A glutamate projects from a helix of the target, an HPt domain-containing protein from Endozoicomonas, placing a negative charge beside a patch of leucine and isoleucine side chains. The binder is a nanobody (VHH) modelled against this surface. Every structure here is predicted, and every statement about binding rests on a computed assessment of the interface, not on measurement.

Target sequence: MIDLGNLQQLTEGDAPLMKTLLDEFLNTTEEDLKCLDTAVEHEKSSEIASLAHRIKGSSMIVGASQLIQLTTELEEAGKQAENDKFSALLSDIRKCYNGVSEAIRNL

Starting nanobody: QLQLVESGGGLVQAGGSLRLSCTASGSTFAMGWFRQGPGKEREFVASINSSGTSTYYVDSVKGRFTISRDNAKNTLYLQMNSLKSEDTAVYYCAAVTFFDLQPRLHWGKGTRVTVSS

The predicted pose of the binder on its target:
């Protein structure tokens, strides 16, 4: 689900700083997902690729490997203007994010 | 490379107040303050997320210290009230940025705070 190894290395194991970065991930990803909803609705493929890229980067902080994989797929679909893939990939990303966010909040 | 410049340190009497500032040369995500007292390891003091909506404090400073940020100025603050001799330390600003999707933690050079009785 998540792997905190990178976060622990980045923060030198400081628990309050880890909590701050976990909150950072949740807040920025929720905002990016809202923007992604709109971009998918309007089929703005380059914006979709850009937002997926941002979420992918944030997902690396928390070691959310499935979220990294799904956002990589959406980024590539956006670059190729594969509009028929956007809704399904966004749905999968939201399901994955819900699991990741629940895991973070139960820490 | 991101530059972090702390200011506002100095000598203050116990019970007094001091405000630290840290100016970043560019946009950052999470930021925080750490301190290193004489003969001690560096310890966490306070942290704040990029939007300023989430803050954390070490227990020994809760109710006395307030972390805040002004993103328009790329500046982090620490308001320190009711200072104690135990607060004597070099205070370091820390900030997270992303470079090519890789998060990096940056440190300032520190500002010295001395609390006299």
């Amino acid at each position: 689900m998540i792997d905190l190894g990178n976060l622990q290395q980045l923060t030198e194991g400081d628990a309050p700083l880890m909590k701050t970065l976990l909150d950072e991930f949740l807040n920025t990803t929720e905002e990016d997902l809202k923007c992604l909803d709109t971009a998918v609705e309007h089929e703005k493929s380059s914006e979709i690729a850009s937002l997926a890229h941002r979420i992918k980067g944030s997902s690396m902080i928390v070691g959310a490997s499935q979220l990294i994989q799904l956002t990589t797929e959406l980024e590539e679909a956006g670059k190729q203007a594969e509009n028929d893939k956007f809704s399904a990939l966004l749905s999968d990303i939201r399901k994955c994010y819900n699991g990741v966010s629940e895991a973070i909040r139960n820490l | 490379q991101l530059q972090l410049v702390e200011s506002g340190g100095g000598l203050v009497q116990a019970g007094g107040s001091l405000r630290l500032s840290c100016t970043a040369s560019g946009s950052t995500f999470a930021m925080g303050w750490f301190r290193q007292g004489p003969g001690k390891e560096r310890e966490f003091v306070a942290s704040i997320n990029s939007s300023g909506t989430s803050t954390y404090y070490v227990d020994s400073v809760k109710g006395r210290f307030t972390i805040s940020r002004d993103n328009a100025k790329n500046t982090l603050y620490l308001q320190m009230n009711s200072l104690k001799s135990e607060d004597t330390a070099v205070y370091y600003c820390a900030a997270v940025t992303f470079f090519d999707l890789q998060p990096r933690l940056h440190w300032g050079k520190g500002t010295r705070v001395t609390v006299s009785s």

Residues are numbered sequentially along each chain, not by an antibody scheme. Each mutant is made from, and compared with, the best design so far, called the incumbent.

## Ala30 to Tyr

Changing binder Ala30 to Tyr is expected to reduce affinity. The alanine methyl group rests against target Leu21, whereas the tyrosine mutant cannot be placed reliably on the target, leaving no new contacts to explain the loss. The starting design remains the incumbent.

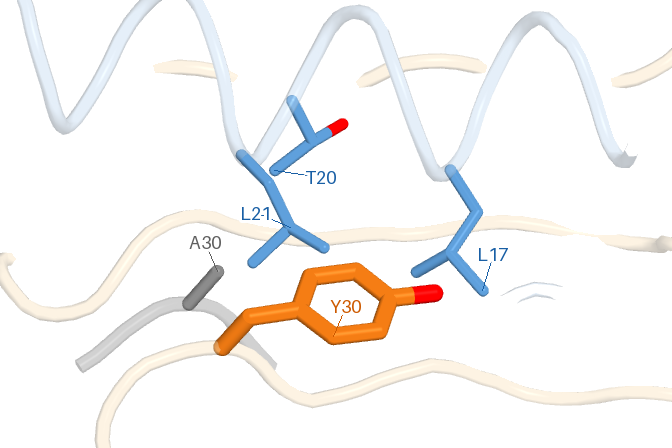
Ala30 to Tyr, with the old side chain gray, the new one orange, and target Leu17, Thr20 and Leu21 blue. The close-ups each come from a single predicted structure, whose polar contacts are dashed; the text goes by what most predictions agree on, which may be fewer bonds.

## Leu101 to Pro

The mutation of binder Leu101 to Pro is predicted to be neutral. Leucine lies against target His53 and Met60, while proline only grazes Met60. Since the lost packing carries no apparent cost, it probably contributes little. With nothing gained, the incumbent keeps leucine.

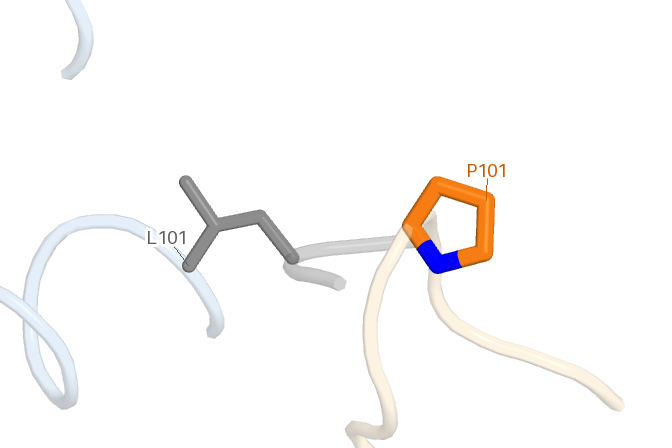
Leu101 to Pro, with the old binder laid onto the new pose and no target residue near enough to draw.

## Ser47 to Gln

Mutating binder Ser47 to Gln makes the nanobody far less likely to bind, by the model. Serine sits against target Thr20 and hydrogen-bonds to it. The mutant has no dependable pose; glutamine can also form hydrogen bonds, but may be too long for this space. Serine stays.

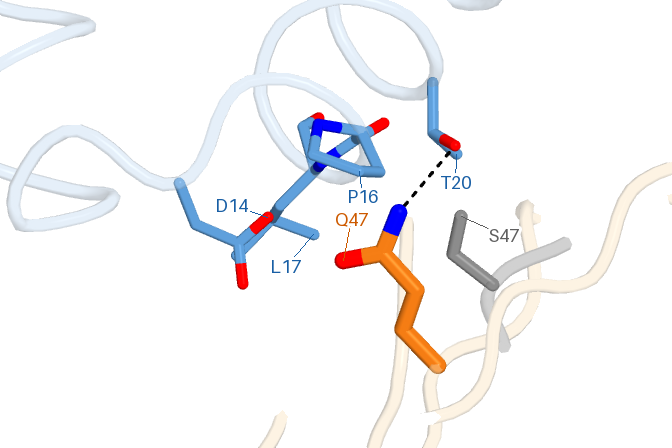
Ser47 to Gln beside target Asp14, Pro16, Leu17 and Thr20.

## Leu101 to Gly

Changing binder Leu101 to Gly is expected to hurt, and is not adopted. Leucine's contacts with target His53 and Met60 give way to an uncertain placement. Because proline sheds most of that packing harmlessly, the likelier cause is the backbone: proline restrains a loop, whereas glycine loosens it.

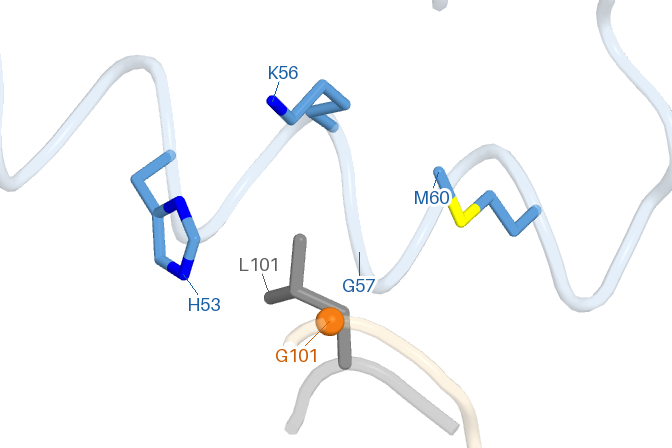
Leu101 to Gly near target His53, Lys56, Gly57 and Met60.

## Val96 to Asn

The mutation of binder Val96 to Asn is predicted to be strongly deleterious. Valine makes a nonpolar contact with target Leu21, and the mutant yields no trustworthy complex. Burying an amide against leucine would plausibly strip away its water without supplying hydrogen-bond partners. Valine is retained.

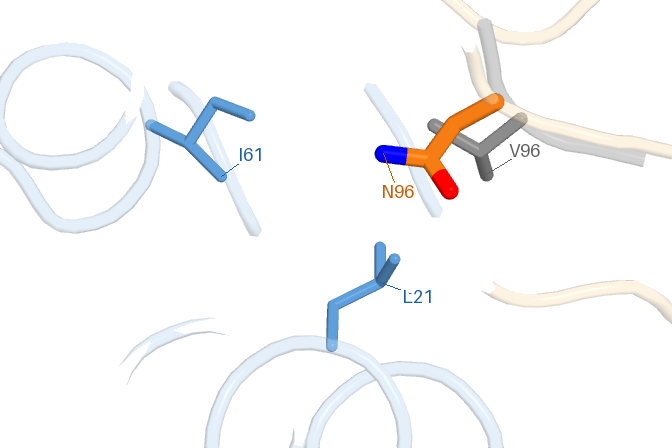
Val96 to Asn with target Leu21 and Ile61.

## Ser54 to Lys

Changing binder Ser54 to Lys is expected to reduce affinity, so serine stays. Serine touches target Asp23 and hydrogen-bonds to it. Lysine might seem a natural partner for aspartate, but the mutant's pose is too uncertain to support a salt bridge. Opposite charges also need suitable geometry.

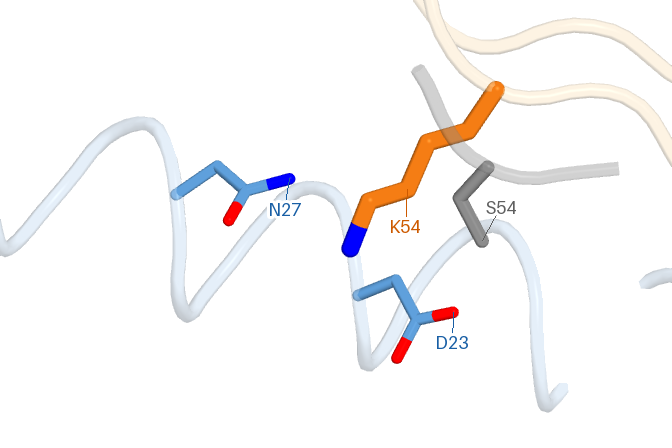
Ser54 to Lys near target Asp23 and Asn27.

## Phe98 to Ile

Mutating binder Phe98 to Ile is expected to enhance affinity. Phenylalanine contacts target Ile61; isoleucine keeps that contact and adds target Gly57. Glycine leaves a shallow hollow on a helix, which a compact, branched side chain may fit better than a ring. Binder Phe29 also gains target Ile61, and binder Leu105 gains target Thr11. This mutant becomes the incumbent.

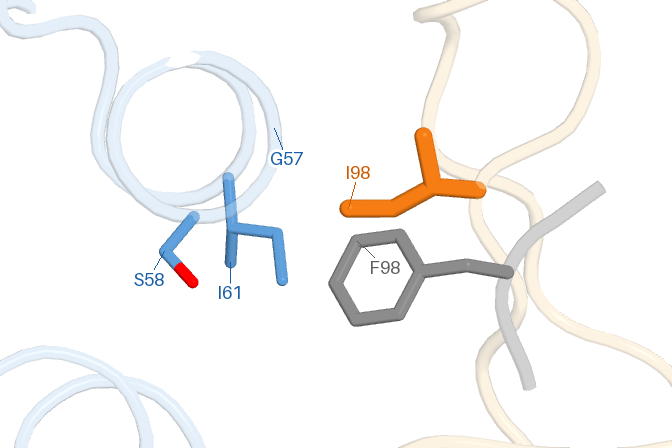
Phe98 to Ile beside target Gly57, Ser58 and Ile61.

## Asn49 to Thr

Changing binder Asn49 to Thr makes the design far more likely to bind, by the model. Asparagine meets target Glu24, while threonine lies against Thr20, Asp23 and Glu24. Elsewhere, binder Trp107 gains packing and a hydrogen bond with target Glu12, so the benefit may partly reflect a resettling of the wider interface. Thr49 is carried forward with Ile98.

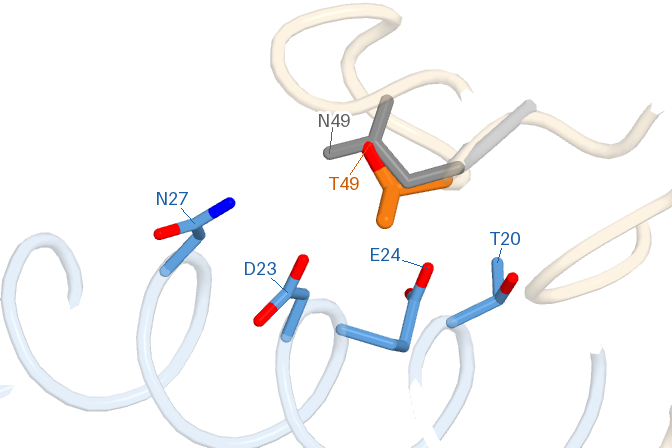
Asn49 to Thr with target Thr20, Asp23, Glu24 and Asn27.

## Tyr56 to Asp

The mutation of binder Tyr56 to Asp is predicted to be deleterious. Tyrosine covers target Lys19, Thr20 and Asp23 and hydrogen-bonds to Asp23. The shorter aspartate merely brushes target Pro16 and Thr20, and may be repelled by Asp23. Binder Thr49 and Ser54 also lose contact with target Asp23, and binder Thr53 loses its hydrogen bond to target Asn27. Tyrosine is kept.

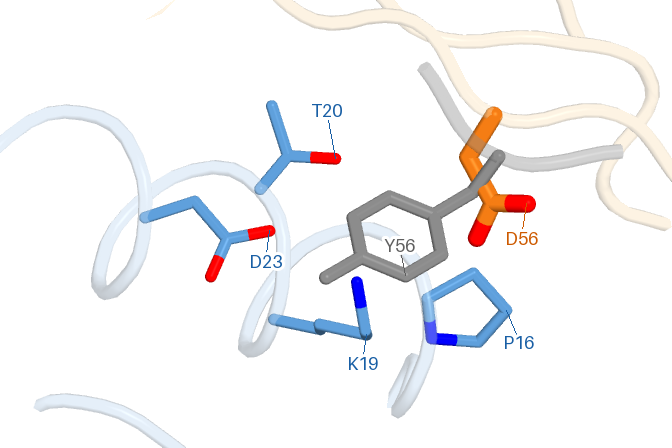
Tyr56 to Asp near target Pro16, Lys19, Thr20 and Asp23.

## Leu105 to Phe

A large loss of affinity is expected from changing binder Leu105 to Phe. Leucine reaches target Leu10, Thr11, Glu12 and Leu17, but phenylalanine keeps only the leucines. Binder Phe34 also parts from target Asp14, and binder Trp107 from target Glu12, suggesting that the rigid ring props the surfaces apart. The incumbent stands.

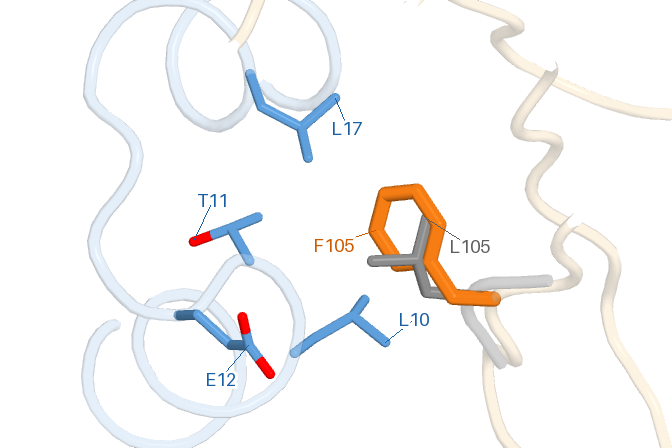
Leu105 to Phe beside target Leu10, Thr11, Glu12 and Leu17.

## Ser47 to Arg

Mutating binder Ser47 to Arg is expected to hurt severely, and is rejected. Serine's hydrogen bond to target Thr20 disappears as the nanobody takes a different pose, with arginine against target Leu10 and Glu12 and hydrogen-bonded to the backbone of Gln9. As with glutamine, a long side chain seems not to fit the original arrangement.

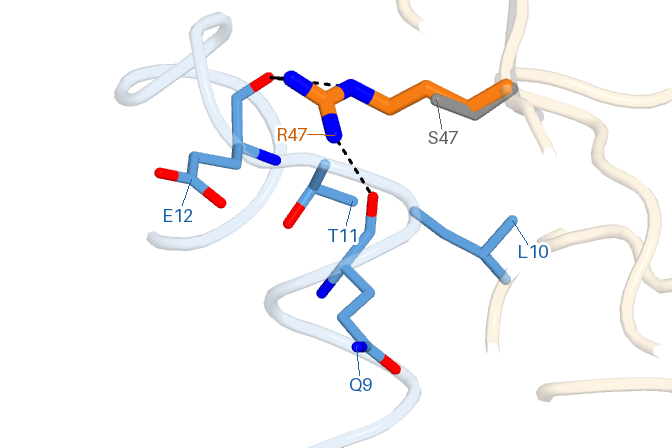
Ser47 to Arg near target Gln9, Leu10, Thr11 and Glu12, with the old binder laid onto the new pose.

## Phe29 to Tyr

Changing binder Phe29 to Tyr leaves predicted affinity about the same. Both rings contact target Glu24 and Ile61, and tyrosine also reaches Gly57. The shared ring appears to do the work, with the hydroxyl simply tolerated. Phenylalanine stays.

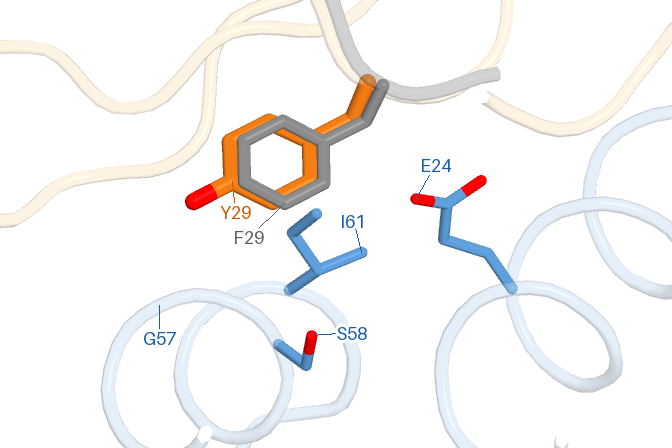
Phe29 to Tyr with target Glu24, Gly57, Ser58 and Ile61.

## Ala30 to Trp

The mutation of binder Ala30 to Trp is predicted to be beneficial. In the incumbent, alanine only skims target Thr20, Leu21 and Glu24. Tryptophan spreads over target Leu17, Thr20 and Leu21 and hydrogen-bonds to Thr20; its broad ring and polar NH appear well matched to this mixed surface.

Neighbouring binder Phe29 gains contacts with target Leu21, Phe25 and Ser58. In exchange, binder Phe44 leaves target Asp14, and binder Ser47 loses its packing and hydrogen bond with target Thr20. Trp30 joins the incumbent.

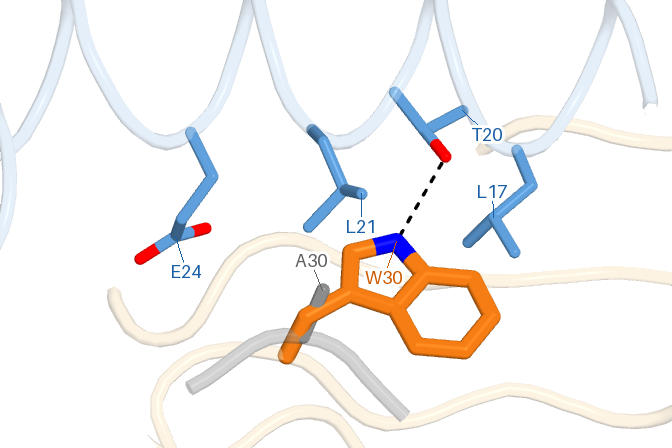
Ala30 to Trp beside target Leu17, Thr20, Leu21 and Glu24.

## Trp30 to Arg

Changing binder Trp30 to Arg makes binding far less likely, by the model. Tryptophan covers target Leu17, Thr20 and Leu21, whereas no reliable arrangement emerges for the mutant. Arginine is also large and donates hydrogen bonds, but its charge is probably costly to bury against leucines. Tryptophan remains.

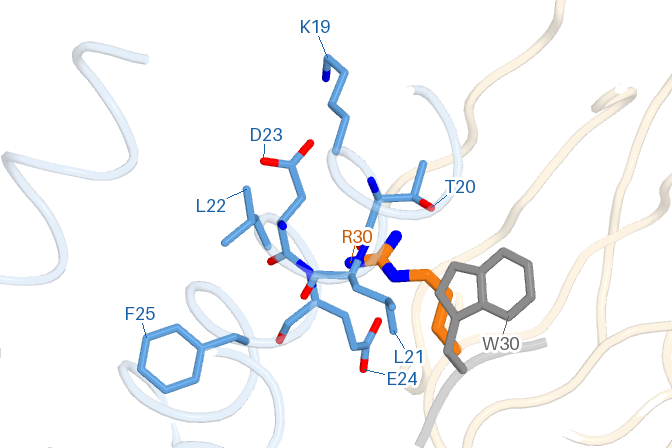
Trp30 to Arg, with the mutant laid onto the earlier pose beside target Lys19 through Phe25.

## Phe29 to Gly

Mutating binder Phe29 to Gly is expected to reduce affinity sharply, and is not kept. The ring now bridges target Leu21, Glu24 and Phe25 on one helix and Ser58 and Ile61 on another. Without it the pose is uncertain, plausibly because glycine both empties this space and loosens the loop.

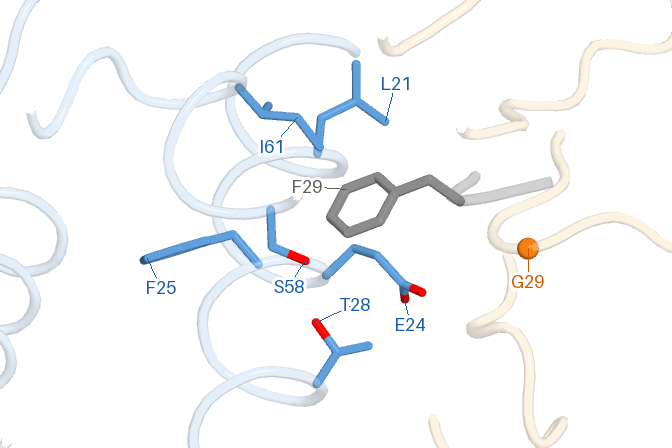
Phe29 to Gly among target Leu21, Glu24, Phe25, Ser58 and Ile61.

## Ser50 to Gln

Changing binder Ser50 to Gln is expected neither to help nor to hurt. The backbone hydrogen bond to target Glu24 persists, while serine's side-chain bond to that residue is replaced by packing. A backbone interaction depends little on side-chain identity, which may explain the tolerance. The incumbent keeps serine.

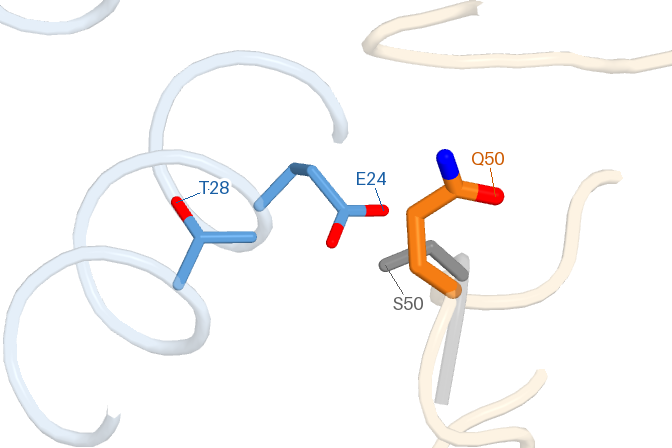
Ser50 to Gln near target Glu24 and Thr28.

## Phe29 to His

The mutation of binder Phe29 to His is predicted to be highly deleterious. Phenylalanine nestles among target Leu21, Phe25 and Ile61, but the mutant cannot be positioned with confidence. Given the earlier tolerance of tyrosine, histidine's ring is probably too small or too polar. Phenylalanine is retained.

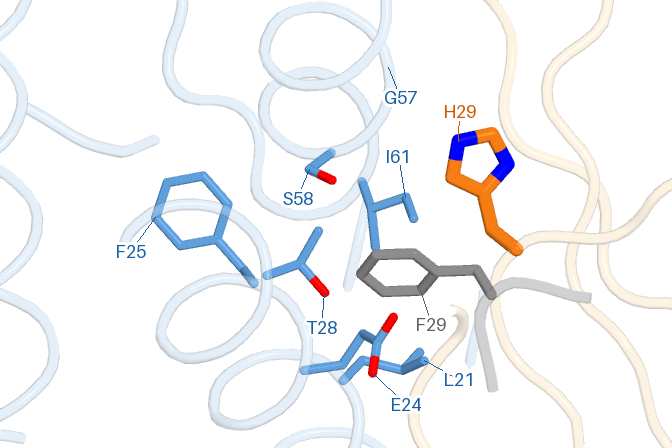
Phe29 to His among target Leu21, Glu24, Phe25, Ser58 and Ile61.

## Thr49 to Asn

Reverting binder Thr49 to Asn is predicted to be neutral. Either residue now only grazes target Glu24 and Asn27, while binder Tyr56 trades its packing and hydrogen bond at target Asp23 for contacts with Pro16 and Lys19. Threonine's earlier advantage seems to depend on context, fading once Trp30 reshapes the interface. Threonine nevertheless stays.

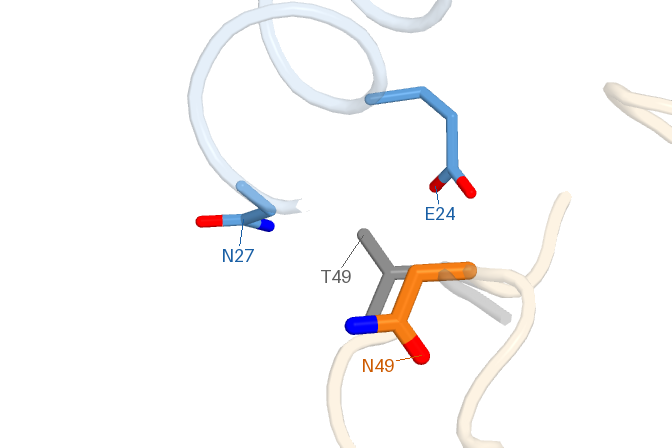
Thr49 to Asn with target Glu24 and Asn27.

## Trp30 to Tyr

Changing binder Trp30 to Tyr is expected to hurt greatly, and the incumbent stands. Tyrosine still contacts target Leu17, Thr20 and Leu21 but lacks the hydrogen bond to Thr20. Binder Phe29 loses target Phe25, although binder Thr49 gains target Glu24. Since tyrosine also fares worse than alanine, this position seems to reward tryptophan's particular shape and donor rather than bulk.

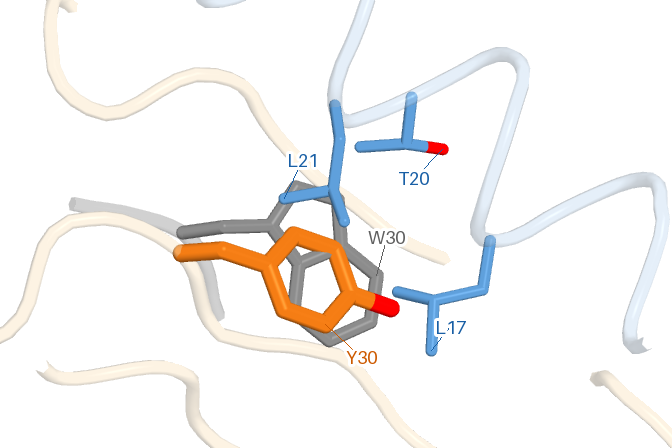
Trp30 to Tyr beside target Leu17, Thr20 and Leu21.

## The final design

The best design overall carries Phe98 to Ile, Asn49 to Thr and Ala30 to Trp. By the model, it is far more likely to bind than the starting nanobody, and its interface is predicted with confidence.

Final sequence: QLQLVESGGGLVQAGGSLRLSCTASGSTFWMGWFRQGPGKEREFVASITSSGTSTYYVDSVKGRFTISRDNAKNTLYLQMNSLKSEDTAVYYCAAVTIFDLQPRLHWGKGTRVTVSS

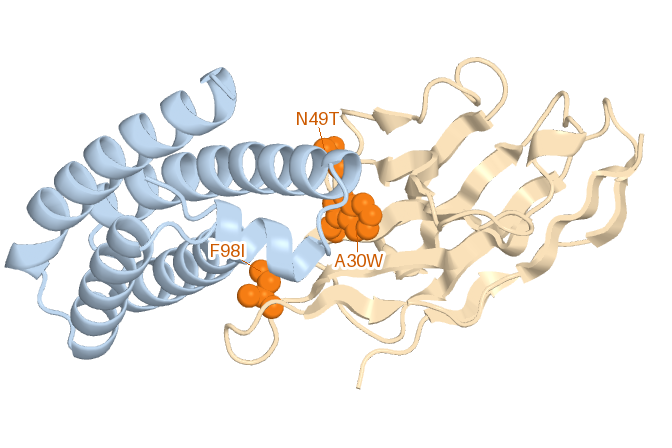
The final complex, with the target pale blue, the binder pale orange and the side chains that differ from the start as orange spheres.

The predictions favor a closely fitted nonpolar core over target Leu17, Leu21 and Ile61. In the binder, this means a phenyl ring at position 29, tryptophan at 30 with its hydrogen bond to target Thr20, and the aliphatic side chains of Val96, Ile98 and Leu105. Around the core, they favor neutral hydrogen-bond partners for the target's acids: binder Tyr56 for Asp23, and the backbone at binder position 50 for Glu24. Small serines are preferred to the long residues tried at binder positions 47 and 54, while positions 50, 101 and, with Trp30 present, 49 allow some variation.

The predictions disfavor glycine at binder position 29 or 101, histidine at 29, arginine or tyrosine at 30, an acid at 56, an amide at 96 and phenylalanine at 105. Added size is expected to help only where its shape and polarity match the target surface beneath it.